Binder mutations against a DUF3828 domain-containing protein from Tsukamurella

Target sequence: MISRGSAAVLMSTVPLAALGPAVAHAAPAPGDEATARRIACEQYAVGAATVDYREFGQWRARLTRGTTPELARTLTDASVGMESLYRDLQWVSTAGLAGAEITSLGNDTWRATCFVRIRTTSVKAPAGASTVSVYNVTLDKKRNWQITDIEGDPAAR

Starting minibinder sequence: SAELKRLIKELALMMWMFSEMVPTPEVKEYFREVADYLEEELASGLTDEEGIELVKKLLKEVAKFMRKALNKAIREAGEEGGENA

This is the structural model for those sequences.
């Protein structure tokens, strides 16, 4: 008799609060995939891949757009370190989105893998070159879709 | 610590940005491997002093490698251009 008291306690002690918050946080809402794609790939990745060595301020604004304050500072510092290389090469790039894969990681965290088509001119390639680059962008819906992390193309394994 | 994580992330981003600029597949892959290594260090732990010192040394070594690779490419282009002058 007492061995089945746990079932009755479970029925009476399973609070909606314990189940509700976990379910609410884990469930994607309609339009979330499209929002992640737009912010991470169409706006951020394309913008970050667009570089004109004559206008680093504009590039840096795109590179930090929508990122968390800490990531923005880190991206700014990285871009300052790279500035002379872009200038020496006279690097100009334009970009367009070639594809995107959006994944929900749970807990309102989203991963966007953005395939960005980039056309670049430089002193080494004045006629231009074209490539596709991968931007892996992590978004936090709880933080109004702020970008919390950026990683590039992984190394071959 | 937050300072160490920020420095490691900054270096990883720079390695990635440089890999995008380099057309040579072997050199491009080298910098992707360095960036991946640094992202793995972000996931693990070092003491703050050990980590900061390591990152400073890695930054200097990578900067030397980047300059060496760039200077070689400039020298090769200059040799071809000089013949056409």
């Amino acid at each position: 008799m007492i061995s089945r008291g746990s079932a009755a306690v479970l029925m009476s002690t399973v609070p909606l609060a314990a189940l509700g918050p976990a379910v609410a946080h884990a469930a994607p809402a309609p339009g979330d995939e499209a929002t992640a794609r737009r912010i991470a790939c169409e706006q951020y990745a394309v913008g970050a891949a667009t570089v004109d060595y004559r206008e680093f301020g504009q590039w840096r604004a795109r590179l930090t757009r929508g990122t968390t304050p800490e990531l923005a500072r880190t991206l700014t510092d990285a871009s300052v370190g790279m500035e002379s290389l872009y200038r020496d090469l006279q690097w100009v790039s334009t970009a367009g989105l070639a594809g995107a894969e959006i994944t929900s990681l749970g807990n309102d965290t989203w991963r966007a893998t953005c395939f960005v088509r980039i056309r670049t001119t430089s002193v080494k390639a004045p006629a231009g070159a074209s490539t596709v680059s991968v931007y892996n962008v992590t978004l936090d819906k709880k933080r109004n879709w702020q970008i919390t992390d950026i990683e590039g193309d992984p190394a071959a394994r | 610590s937050a300072e160490l994580k920020r420095l490691i992330k900054e270096l990883a981003l720079m390695m990635w940005m440089f890999s995008e600029m380099v057309p040579t597949p072997e050199v491009k892959e080298y910098f992707r491997e360095v960036a991946d290594y640094l992202e793995e260090e972000l996931a693990s732990g070092l003491t703050d002093e050990e980590g900061i010192e390591l990152v400073k040394k890695l930054l200097k070594e990578v900067a030397k490698f980047m300059r060496k690779a760039l200077n070689k490419a400039i020298r090769e282009a200059g040799e071809e251009g000089g013949e056409n002058a």

All structures and binding effects described here are computed, not measured.

1. Q: Binder L13, in helix 1, rests against target L75. What does the mutation L13Y do?
A: It is predicted to destabilize the complex greatly, so the starting design remains the baseline for comparison. The variant cannot be placed on the target with confidence, leaving no new contacts to inspect. Tyrosine may be too large or too polar for the space beside target L75.

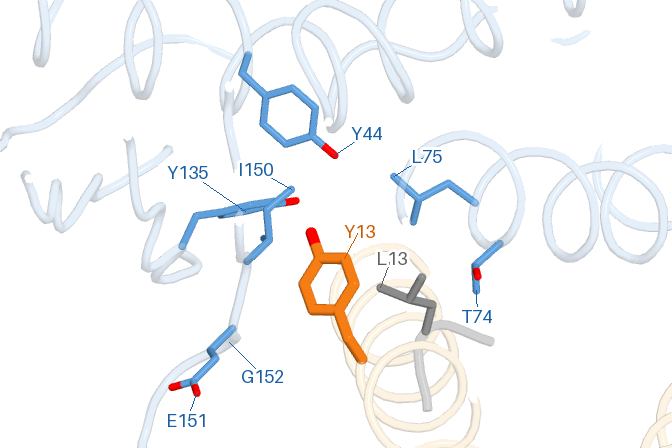
L13Y, with the old side chain in gray, the new one in orange, and target residues including L75, Y135 and I150 in blue. The close-ups each come from a single predicted structure, whose polar contacts are dashed; the text counts only contacts that most of the models share.

2. Q: Binder M66, in helix 3, lightly brushes target M82 and L85. How does M66E fare?
A: The variant is a poorer predicted binder and is set aside. Glutamate keeps only a faint contact with target L85. A charged group probably gives up water near these hydrophobic residues without finding a partner in return.

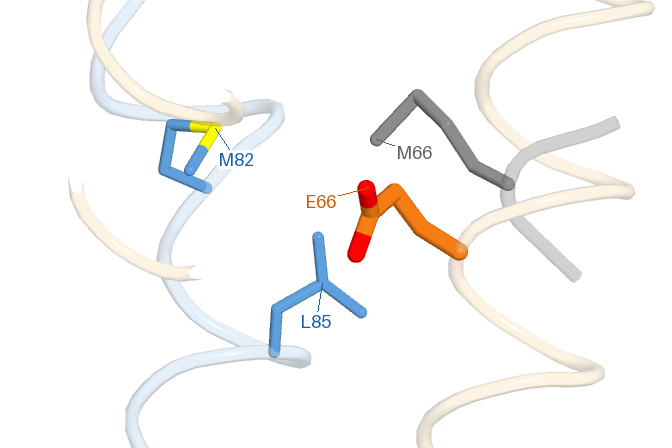
M66E beside target M82 and L85.

3. Q: Binder M21, in helix 1, sits against target L85, Y86 and W91. What is the effect of M21L?
A: It is computed to be favorable and becomes the baseline. Leucine keeps target Y86 and W91 and exchanges L85 for L89, while binder D36 gains a contact with target P154. The branched, less flexible side chain may fit this hydrophobic cluster more snugly.

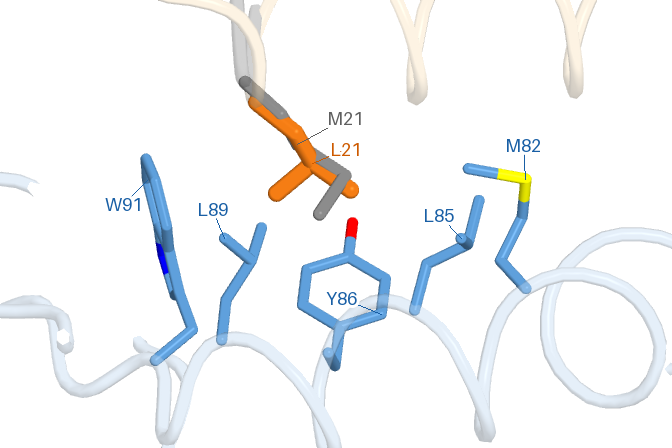
M21L among target M82, L85, Y86, L89 and W91.

4. Q: Binder E10, in helix 1, touches target D77 and A78, placing its negative charge near that of D77. What happens with E10L?
A: Predicted binding is about the same, and the baseline keeps E10. Leucine contacts target T74, D77 and A78 with no charge repulsion. Any relief may be offset by setting a nonpolar group against the aspartate.

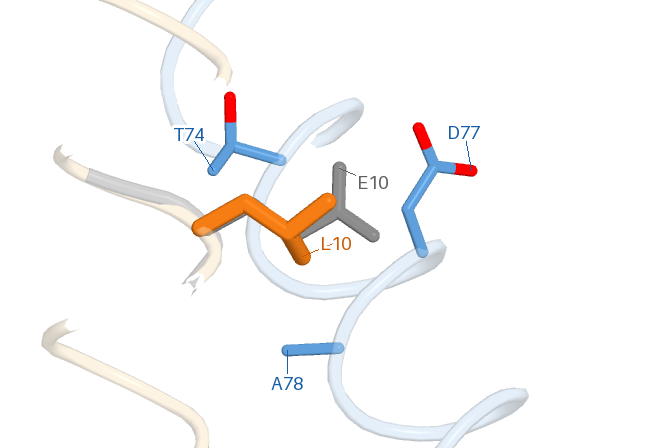
E10L beside target T74, D77 and A78.

5. Q: Binder E10 thus still lies against target A78 and the like-charged D77. How does E10Q compare?
A: It comes out far ahead in the prediction, making E10Q/M21L the baseline. Glutamine retains both contacts. Elsewhere, the backbone of binder L21 gains a hydrogen bond to target K124 and binder M66 settles against target M82 and L85, although a few contacts lapse, including binder M17 with target A78. Since leucine also removes the charge, the likely advantage is being neutral yet still polar beside target D77.

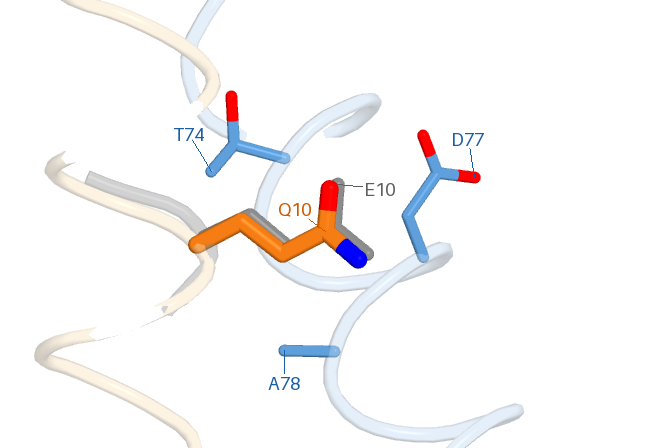
E10Q beside target T74, D77 and A78.

6. Q: Binder E20, in helix 1, forms a hydrogen bond with target S133. What does E20T do?
A: The prediction hardly moves, and E20 stays. Threonine gives up the hydrogen bond and leans on target W91. The new contact may compensate, or the bond may contribute little to begin with.

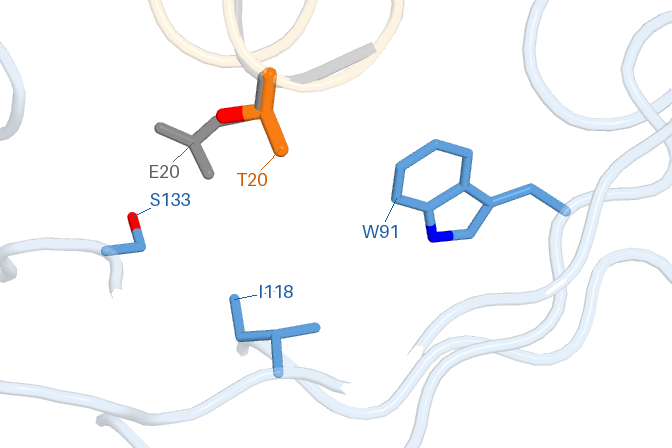
E20T near target W91, I118 and S133.

7. Q: Binder L70, in helix 3, lies against target L85 and L89. What follows from L70A?
A: The mutation is computed to be roughly neutral and is not kept. Alanine only grazes target L85. Binder L21 loses its hydrogen bond to target K124, and binder I74 and A77 lose contact with target V123 and K124, respectively. The contacts do not explain why these losses cost so little.

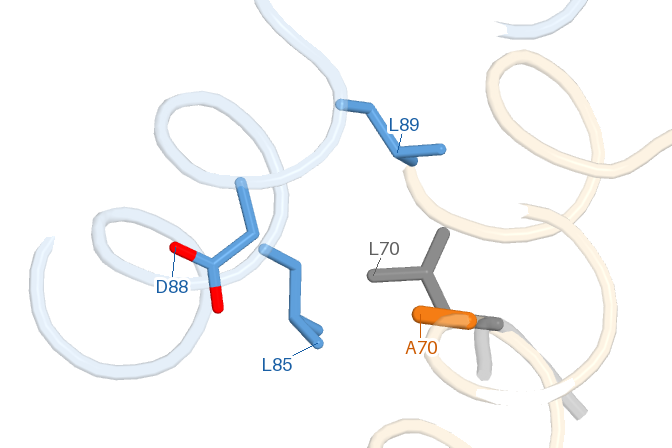
L70A near target L85, D88 and L89.

8. Q: Binder F18, in helix 1, contacts target M82 and L85. How does F18L fare?
A: This variant is expected to be a much weaker binder, so F18 stays. Leucine reaches only target M82. Binder M66 loses target M82 and L85, and the hydrogen bond to target K124 disappears. Gains elsewhere, including a salt bridge from binder E3 to target R73, do not make up the difference. The broad ring probably fills space that leucine cannot and supports the neighboring packing.

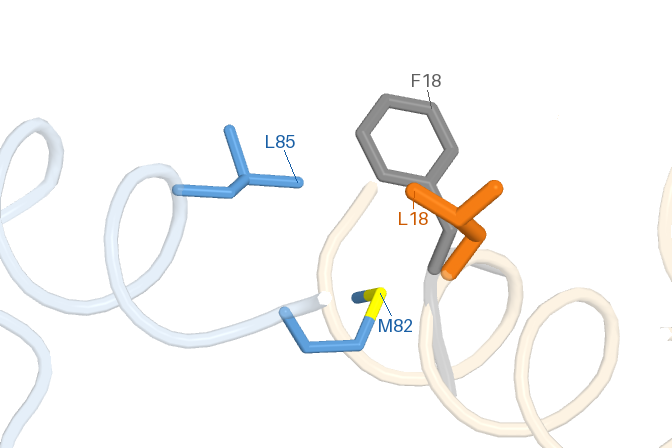
F18L with target M82 and L85.

9. Q: The baseline retains the hydrogen bond between binder E20 and target S133. What is the effect of E20Q?
A: It comes out about level in the prediction and is not adopted. Glutamine makes only glancing contacts with target W91, I118, S133 and Y135. Binder R6 gains target R73, while binder W16 loses target I150. Together with E20T, this suggests that neither the charge nor the hydrogen bond is essential here.

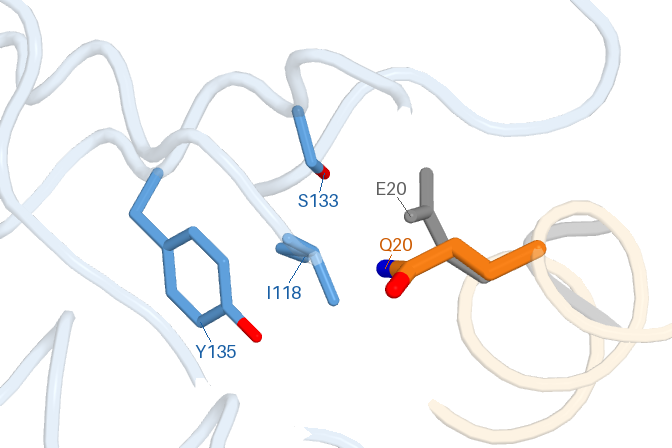
E20Q near target I118, S133 and Y135.

10. Q: Binder K9, in helix 1, touches target T74, forms a salt bridge with D149 and donates a hydrogen bond to the I150 backbone. What happens with K9R?
A: Predicted stability is essentially unchanged, and K9 remains. Arginine keeps target T74 and the salt bridge but lacks the backbone bond. A positive charge near target D149 may be what counts, though no uncharged variant tests this.

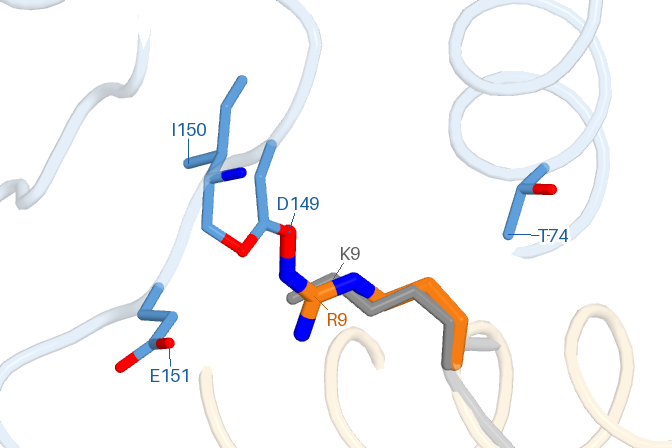
K9R with target T74, D149, I150 and E151.

11. Q: Binder K28, in helix 2, lies alongside target R157. How does K28R compare?
A: It is an about equally good predicted binder, so the baseline stands. Arginine leaves target R157 and just skims A156. The original contact, between two positively charged residues, probably adds little.

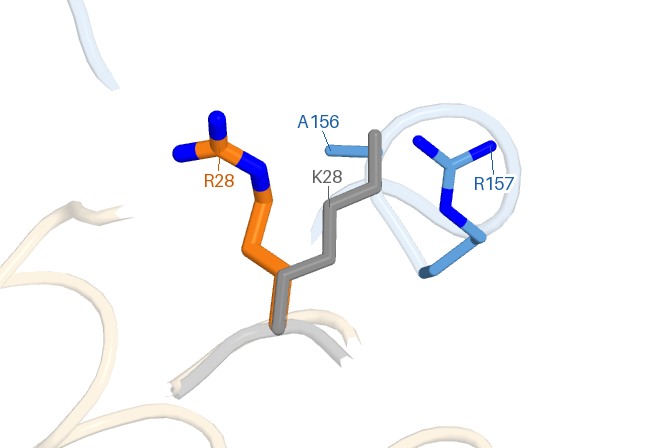
K28R near target A156 and R157.

12. Q: Binder W16, in helix 1, covers target Y135, I150 and G152. What does W16F do?
A: It makes no clear difference to computed binding, and W16 is retained. Phenylalanine holds on to target Y135 and G152, while binder L13 picks up target I150. A smaller aromatic ring seems sufficient, perhaps because its neighbor takes over the missing contact.

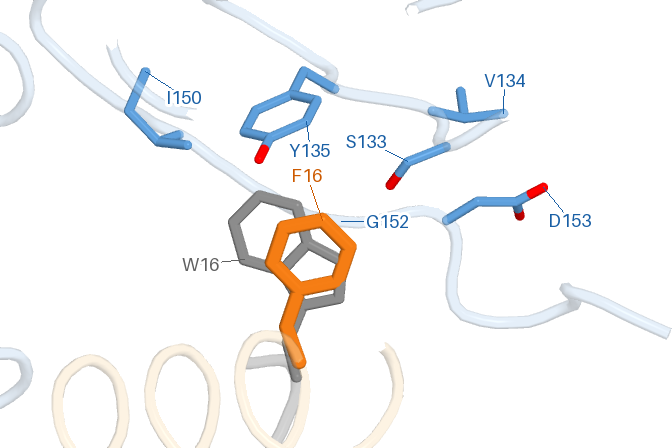
W16F with target residues including Y135, I150 and G152.

13. Q: Binder R75, in helix 3, has no lasting contact with the target. What follows from R75K?
A: The variant roughly ties with the baseline in the prediction and is not carried forward. Lysine also finds no regular partner, although binder R6 gains a contact with target R73. Exchanging similar charges outside the interface plausibly changes little.

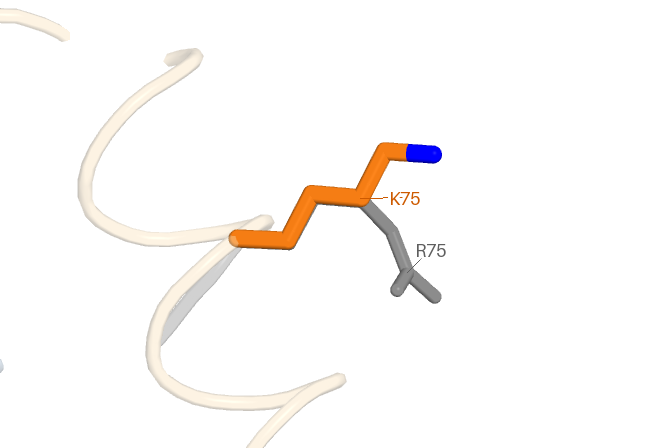
R75K, with no target residue close enough to be drawn.

14. Q: Binder F31, in helix 2, does not consistently touch the target. How does F31L fare?
A: Binding is expected to be much the same, and F31 stays. Leucine does not engage the target either. The same substitution is costly at binder position 18, presumably because that ring lies directly in the interface.

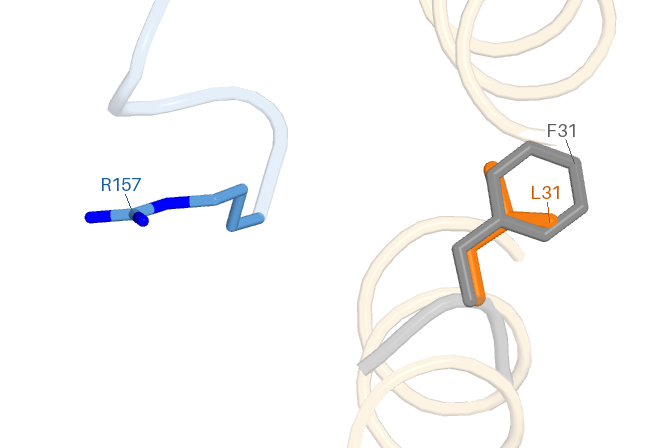
F31L with target R157.

15. Q: Binder M14, in helix 1, stretches across target A78, G81 and M82. What is the effect of M14I?
A: It is computed to be neither favorable nor unfavorable, so M14 remains. Isoleucine touches only target A78. A shorter hydrophobic side chain apparently serves about as well without spanning the whole patch.

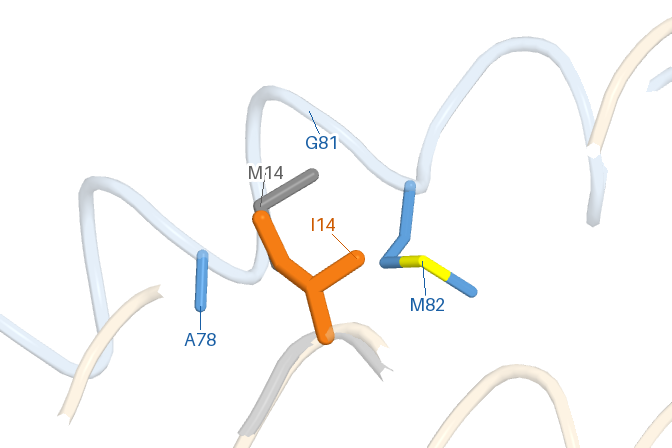
M14I beside target A78, G81 and M82.

16. Q: With binder M14 still against target A78, G81 and M82, what does M14R do?
A: It is predicted to destabilize the complex severely and is dropped. Arginine touches target A78 and hydrogen-bonds to the backbone of D77 and A78. Binder M66 loses target M82, the hydrogen bonds to target K124 and S84 vanish, and binder E20 approaches the like-charged target D153. Given that isoleucine is tolerated, the likely problem is a long, charged side chain disturbing the fit on a nonpolar patch.

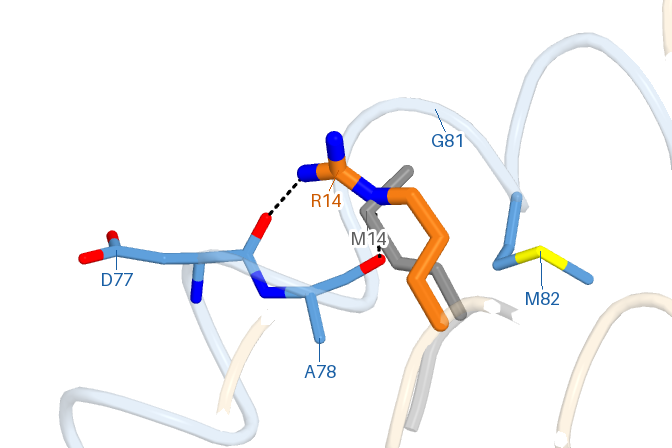
M14R beside target D77, A78, G81 and M82.

17. Q: Binder L70 contacts target L85 and L89 in the baseline. What happens with L70Y?
A: It comes out behind in the prediction, and L70 is kept. Tyrosine meets target L85 and D88 and hydrogen-bonds to D88. However, binder M14 loses target G81 and M82, and the bond to target K124 breaks. Alanine loses that bond too without penalty, so the likelier cause is the bulky ring shifting how the binder sits.

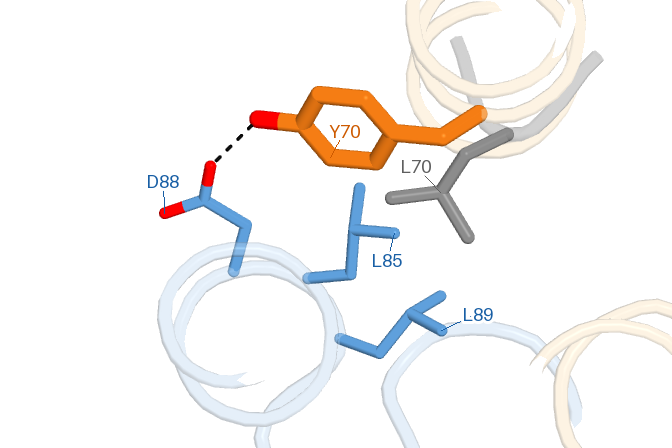
L70Y near target L85, D88 and L89.

18. Q: Binder L21 nestles against target Y86, L89 and W91, with its backbone hydrogen-bonded to target K124. How does L21M compare, now that binder Q10 is present?
A: The variant is a far poorer predicted binder, so L21 stays. Methionine again contacts target L85 instead of L89, the K124 bond is lost, and binder I74 also loses target L89. New contacts from binder E29 to target A155 and A156 do not compensate. This agrees with variant 3 and suggests that leucine's shape suits the cluster with either glutamate or glutamine at binder position 10.

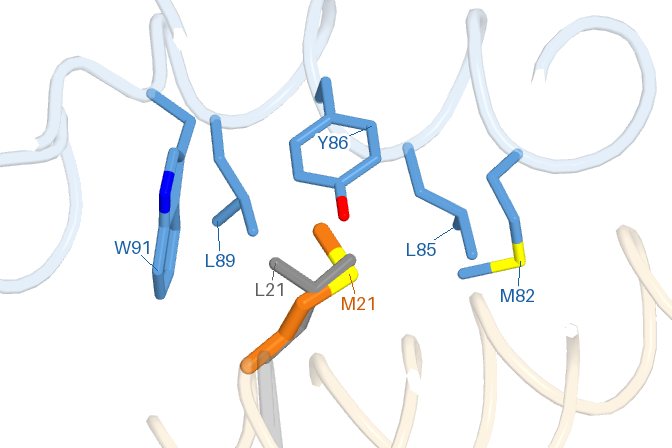
L21M among target M82, L85, Y86, L89 and W91.

The best design overall is E10Q/M21L, a far better predicted binder than the start, with a confidently modelled interface.

Final sequence: SAELKRLIKQLALMMWMFSELVPTPEVKEYFREVADYLEEELASGLTDEEGIELVKKLLKEVAKFMRKALNKAIREAGEEGGENA

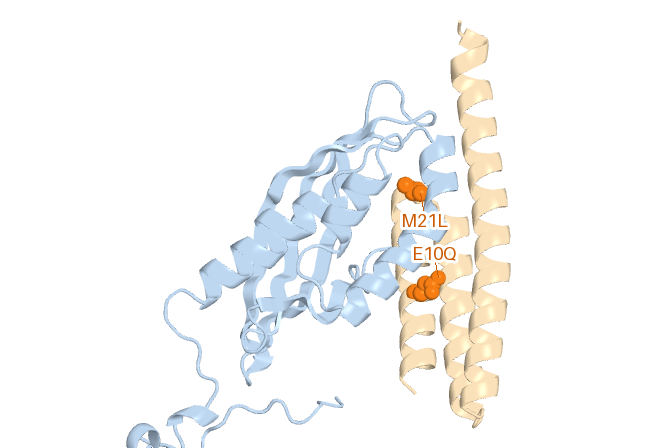
The final complex, with the target in pale blue, the binder in pale orange, and the side chains that differ from the start as orange spheres.

The predictions favor a hydrophobic face on binder helix 1: leucine at 13 against target L75, phenylalanine at 18 against target M82 and L85, and leucine at 21 among target Y86, L89 and W91. Binder position 14 accepts methionine or isoleucine, and 16 accepts tryptophan or phenylalanine. At binder position 10, beside target D77, neutral and polar glutamine is preferred over glutamate or leucine. Helix 3 extends the hydrophobic face through M66 and L70, although alanine is tolerated at 70.

Modelled salt bridges join binder R6, K9 and R67 to target D77, D149 and D88, respectively. Of these, only position 9 is varied, and it accepts arginine. Binder positions 20, 28, 31 and 75 tolerate the mutations tried.

The predictions disfavor tyrosine at binder positions 13 and 70, arginine at 14, glutamate at 66, leucine at 18 and methionine at 21. On this target's hydrophobic surface, they favor nonpolar side chains of matching size and shape, even over bulkier or charged ones that form new hydrogen bonds.